Designing a minibinder for an N-acetylneuraminic acid synthase domain

The surface covered by the binder consists of a strand near the target's N-terminus, the loop and helix that follow it, and a neighboring strand. It belongs to a bacterial N-acetylneuraminic acid synthase N-terminal domain-containing protein. The 73-residue binder pairs its third strand with the target's first and lays a helix against the target's helix.

Target sequence: MNAPYFVAEVSSNHNQNIKRCLSFIDTAADIGCSAIKFQLFRIEELFAPEILQKSPEHRKRKQWELPVSFLPEISACCCEKNIKFACTPFYLKAVDELFPYVDFYKIASYELL

Starting binder: MQRLKITYKDGMEIYIELYDDGMIIVIRKSDDPEDLREAIRRAKRFLERNKWYPGTTIKLNDPNDDDYYVEEV

All structures and binding outcomes here come from computation, not experiment. Each trial alters the working design, meaning the best binder so far.

Trial 1. Problem: Binder Arg3, on the first strand, grazes target Ser109 and Tyr110, while Met23, on the pairing strand, rests against target Val7 and Lys106. Would the Arg3Thr and Met23Ile variant be preferred for engaging the target? Solution: No, the working design is predicted to bind better and stays. Thr3 has no lasting contact, Ile23 meets target Tyr5 instead, and binder Asp31 loses its salt bridge to target Arg20. Either change could be responsible.

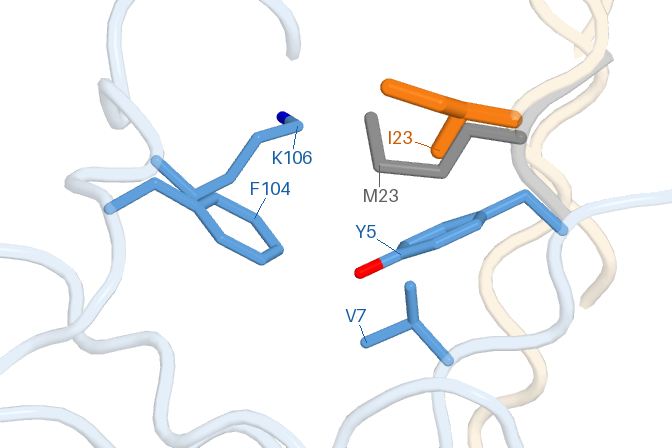
Met23Ile is shown with target Tyr5, Val7, Phe104 and Lys106, the old side chain in gray, the new in orange and target residues in blue. Dashes in these pictures mark polar contacts in a single prediction; a bond that most other predictions lack is treated as absent in the text.

Trial 2. Problem: Binder Glu17, on the second strand, forms a salt bridge with target Lys106. Ile24 contacts target Pro4 and Phe6 and pairs its backbone with Tyr5 and Val7. Which way does affinity move with Glu17Asp and Ile24His? Solution: Sharply downward, in the prediction, so both are dropped. The variant cannot be placed reliably on the target. A shortened acid or a polar ring in a hydrophobic spot might be to blame.

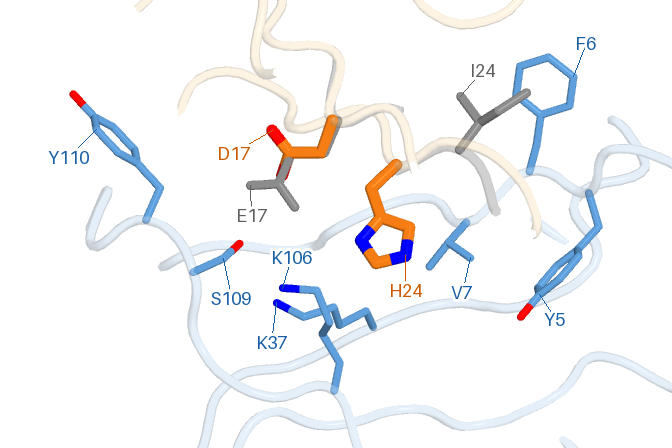
Ile24His and Glu17Asp, laid onto the earlier design's pose, appear with target Tyr5, Phe6, Val7 and Lys106.

Trial 3. Problem: Binder Ile27, at the end of the pairing strand, leans on target Glu9. Does Ile27Pro clear the bar of binding at least as well as the working design? Solution: Yes, it roughly matches it in predicted binding, but is not adopted. Pro27 still touches Glu9, and binder Arg28 gains a backbone hydrogen bond there, while Val26 loses target Phe6. The strand's end apparently tolerates proline's rigid ring.

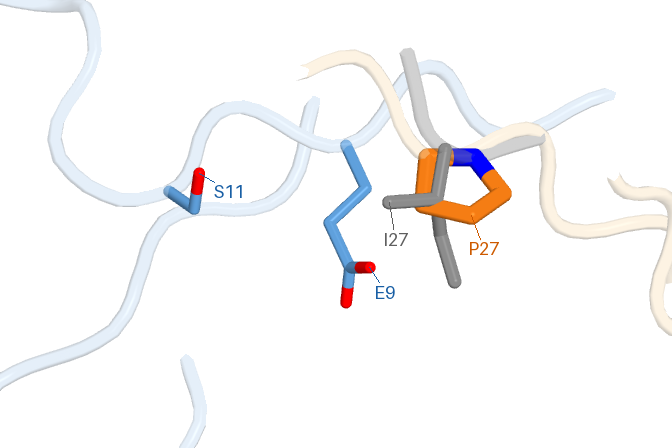
Ile27Pro is shown with target Glu9 and Ser11.

Trial 4. Problem: Arg37, in the binder's helix, lies against target Thr27 and Ile31 and forms a salt bridge with Asp30. Is binding impaired by Arg37Trp? Solution: Yes, predicted binding is severely impaired, and Arg37 stays. Tryptophan keeps both packing contacts but has no charge to offer Asp30. Binder Asp31 also loses target Arg20, suggesting that the bulky ring disturbs the nearby fit.

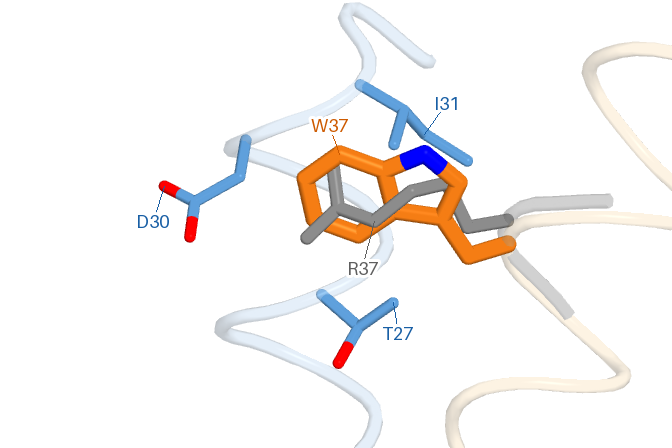
Arg37Trp is shown with target Thr27, Asp30 and Ile31.

Trial 5. Problem: Binder Lys29, in the loop after the pairing strand, has no persistent contact with the target. True or false: the Lys29Asp variant binds less tightly than the working design. Solution: False; it is predicted to bind more tightly and becomes the working design. Asp29 only brushes target Ser12 and Asn13, and binder Ile40 now reaches target Ala8. These modest contacts do not clearly explain the gain.

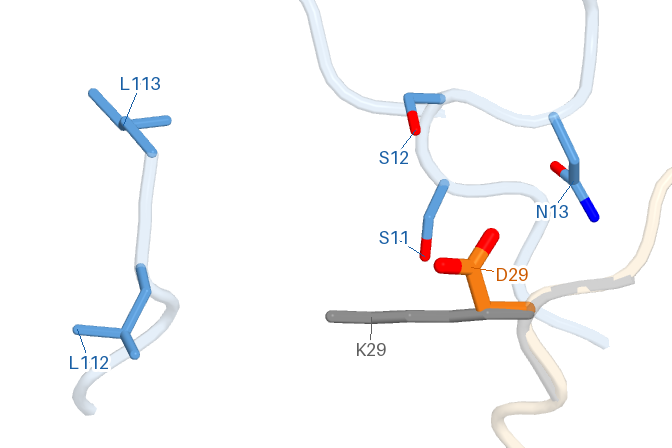
Lys29Asp is shown with target Ser11, Ser12 and Asn13.

Trial 6. Problem: Binder loop residue Asp31 rests against target Arg20 in a salt bridge, and helix residue Leu36 contacts target Ala8 and Phe24. Would a variant with Asp31Glu and Leu36Met be preferred? Solution: Yes, it is expected to bind better, and both changes carry forward. Glu31 keeps the bridge and adds target Asn13, while Met36 adds Thr27 and Ala28 to leucine's contacts. Longer reach plausibly helps, though the credit cannot be divided.

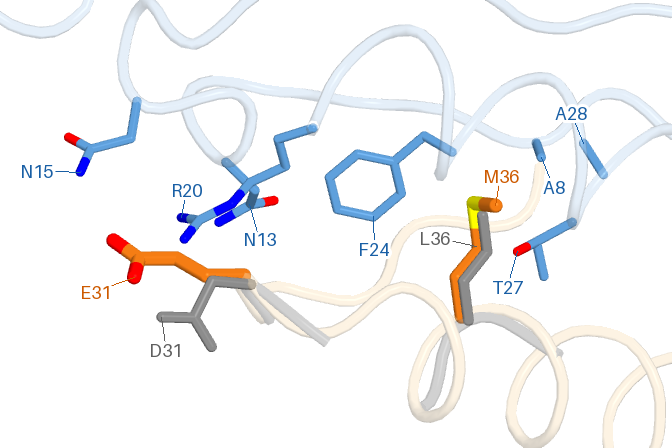
Asp31Glu and Leu36Met appear with target Ala8, Asn13, Arg20, Phe24, Thr27 and Ala28.

Trial 7. Problem: Lys44, in the binder's helix, lies against target Phe6 and hydrogen-bonds to the backbone of target Ile31. Which way does affinity move with Lys44Met? Solution: Computed affinity falls steeply, so lysine remains. Methionine retains Phe6 but cannot donate the hydrogen bond, and binder Met36 loses target Ala8. Lysine's charged tip probably matters beyond the packing its carbon chain provides.

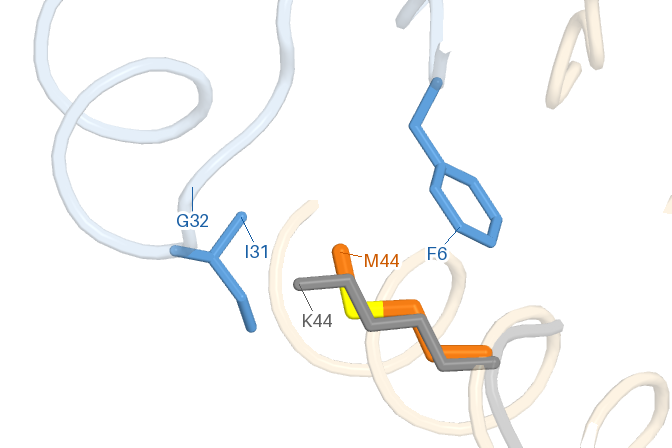
Lys44Met is shown with target Phe6, Ile31 and Gly32.

Trial 8. Problem: Binder Ile24 sits against target Pro4 and Phe6, its backbone paired with Tyr5 and Val7. Does Ile24Val at least equal the working design? Solution: Yes, it surpasses it in predicted binding and takes its place. Valine gives up Pro4 but keeps Phe6 and the pairing, while binder Trp52 and Tyr53 gain target Pro4 and Met1, respectively. The smaller side chain may let their loop settle against the target's N-terminus.

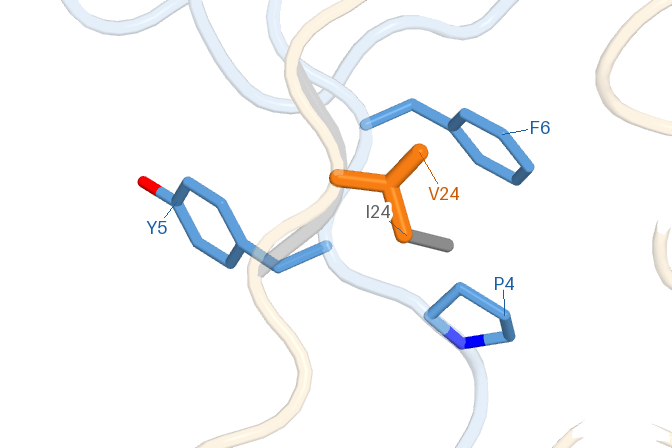
Ile24Val is shown with target Pro4, Tyr5 and Phe6.

Trial 9. Problem: Binder Arg37 still touches target Thr27 and Ile31 and pairs its charge with Asp30. Is binding impaired by Arg37Tyr? Solution: Yes, modelled binding weakens, and the change is discarded. Tyrosine touches all three residues without forming a salt bridge, and the binder's loop loses contacts with target Asn13 and Asn15. As with tryptophan, packing seems unable to replace the charge.

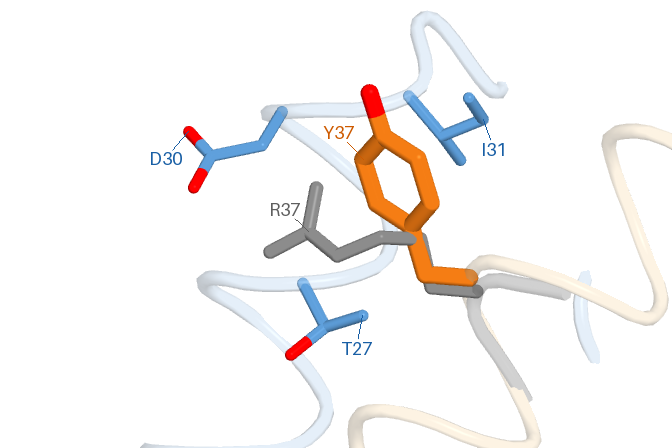
Arg37Tyr is shown with target Thr27, Asp30 and Ile31.

Trial 10. Problem: Binder Lys44 contacts target Phe6 and donates a hydrogen bond to the backbone of Ile31. True or false: the Lys44Ile variant binds less tightly than the working design. Solution: True, its predicted binding is far weaker, so Lys44 stays. Isoleucine keeps only Phe6, and binder Glu31 loses target Asn13 and Asn15. Branched and unbranched hydrophobic replacements both fare badly, which points to the missing amino group.

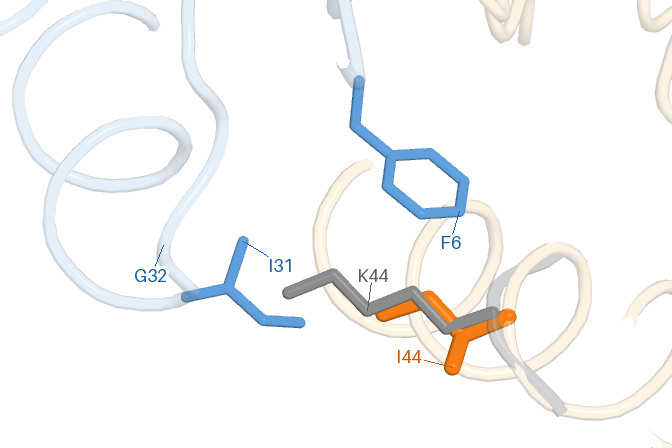
Lys44Ile is shown with target Phe6, Ile31 and Gly32.

Trial 11. Problem: Binder Met1 skims target Ser109, and Ile25, on the pairing strand, nestles against target Val7 and Lys106. Would a variant with Met1Trp and Ile25Arg be preferred? Solution: No, the working design is predicted to bind much better and is retained. Trp1 finds no stable contact. Arg25 gains a salt bridge to target Glu9 but leaves Val7 and Lys106 and approaches the positive Lys37. Lost packing and repulsion may outweigh the bridge, although neither change is tested alone.

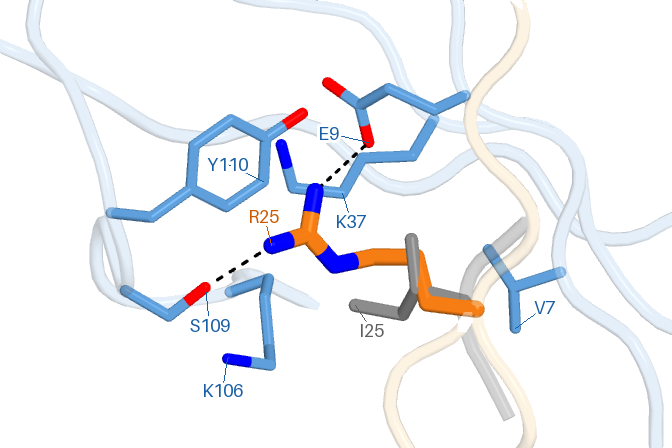
Ile25Arg is shown with target Val7, Glu9, Lys37 and Lys106.

Trial 12. Problem: Binder loop residue Ser30 makes a backbone hydrogen bond to target Asn13, and Arg37 contacts target Thr27, Asp30 and Ile31. Which way does affinity move with Ser30Leu and Arg37His? Solution: Far downward, by computation, and neither is kept. Leu30 preserves the backbone bond, but binder Arg28 and Glu31 lose Asn13. The shorter, largely neutral His37 keeps Thr27 and Ile31 without bridging to Asp30. That loss echoes the other Arg37 replacements, though Leu30 may contribute.

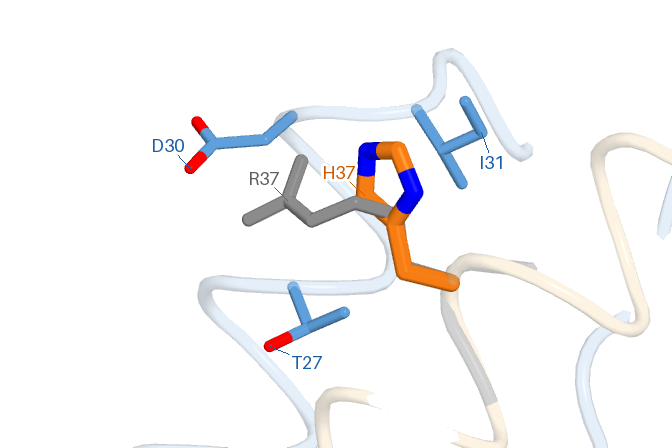
Arg37His is shown with target Thr27, Asp30 and Ile31.

Trial 13. Problem: Binder Met23 lies against target Val7 and Lys106. Does Met23Tyr meet the standard set by the working design? Solution: Yes, predicted binding is about equal, and the working design stands. Tyrosine keeps Val7 and trades Lys106 for target Tyr5 and Phe104, while binder Tyr19 loses hydrogen bonds to target Lys106 and Ser109. The gains and losses appear to cancel.

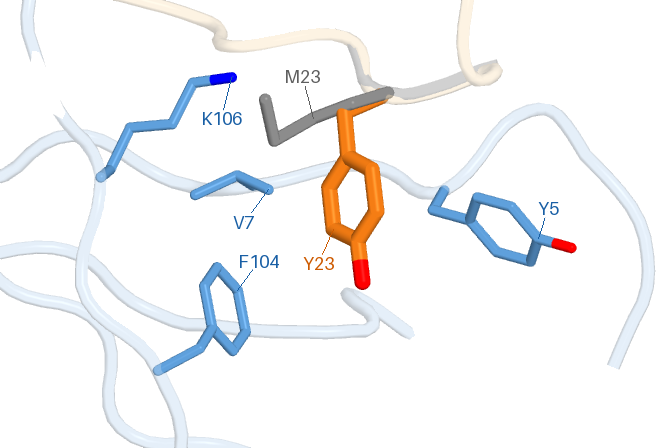
Met23Tyr is shown with target Tyr5, Val7, Phe104 and Lys106.

Trial 14. Problem: Binder Glu31 touches target Asn13 and Asn15 and forms a salt bridge with Arg20. Is binding impaired by Glu31Pro? Solution: No, modelled binding is essentially preserved, though with no gain Glu31 stays. Proline makes only glancing contact with target Asn13, Arg20 and Phe24. The bridge thus seems dispensable, perhaps because proline compensates by stiffening the loop.

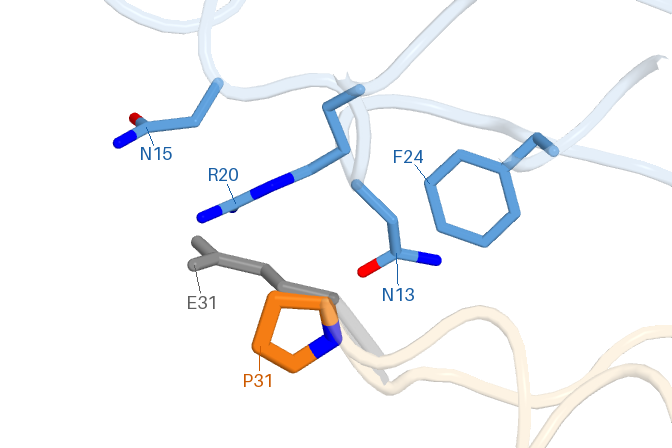
Glu31Pro is shown with target Asn13, Asn15, Arg20 and Phe24.

Trial 15. Problem: Binder Asp29 brushes target Asn13, while Glu31 engages target Asn13, Asn15 and Arg20. True or false: the Asp29Phe and Glu31Ile variant binds less tightly than the working design. Solution: True, it is predicted to bind less tightly and is set aside. Phe29 hardly reaches target Ser11 and Asn13, and the new Ile31 makes only a backbone hydrogen bond to Arg20. Given the proline result, the lost bridge is an incomplete explanation; two greasy side chains may suit this polar patch poorly.

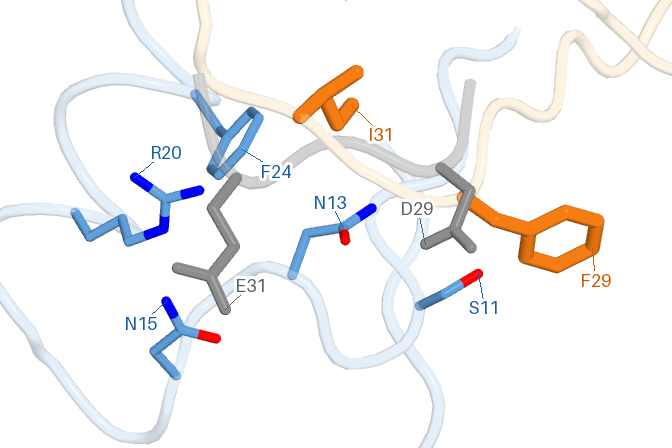
Glu31Ile and Asp29Phe appear with target Ser11, Asn13, Asn15 and Arg20.

Trial 16. Problem: Binder Val24 contacts target Phe6 and pairs its backbone with Tyr5 and Val7. Would Val24Tyr be preferred? Solution: No, the working design is expected to bind far better and remains. Tyrosine keeps those contacts and adds target Pro4, but the binder loses hydrogen bonds from Tyr19 to target Ser109 and from Arg28 to Asn13. Since valine also outdoes isoleucine, bulk here probably strains the overall fit.

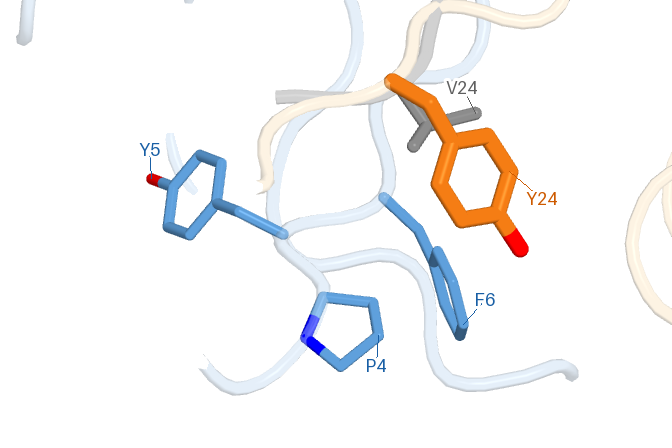
Val24Tyr is shown with target Pro4, Tyr5 and Phe6.

The best design is the trial 8 variant, carrying Ile24Val, Lys29Asp, Asp31Glu and Leu36Met. It has a confidently modelled interface and is predicted to bind far better than the starting binder.

Final binder: MQRLKITYKDGMEIYIELYDDGMVIVIRDSEDPEDMREAIRRAKRFLERNKWYPGTTIKLNDPNDDDYYVEEV

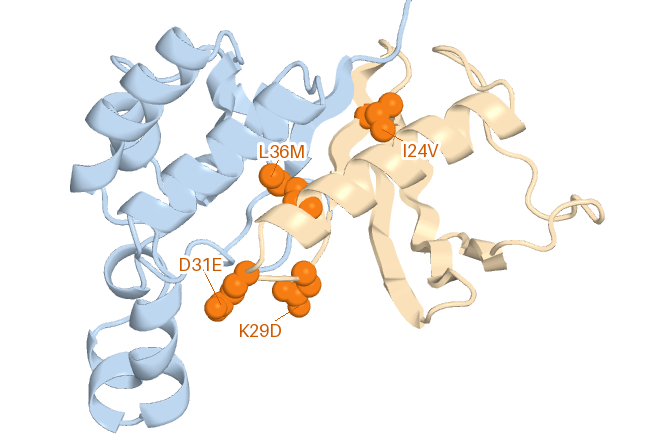
The final complex shows the target in pale blue and the binder in pale orange, with side chains that differ from the start as orange spheres.

The predictions favor a binder whose Gly22, Val24 and Val26 pair their backbones with target Tyr5, Val7 and Glu9. Position 24 does best with a small hydrophobic side chain beside target Phe6. Position 25 probably needs to stay hydrophobic against target Val7 and Lys106, while position 23 accepts methionine or tyrosine and position 27 tolerates proline.

On the binder's helix, Met36 and Ile40 supply hydrophobic packing around target Ala8 and the target's helix. The predictions strongly favor two long, positive side chains: Arg37 for target Asp30, and Lys44 for the backbone of target Ile31. In the binder's loop, they prefer aspartate to lysine at 29 and accept glutamate or proline at 31. They argue against rings at 24 or 37 and hydrophobic replacements at 44, and, less certainly, against a positive charge at 25 or hydrophobic side chains at both 29 and 31.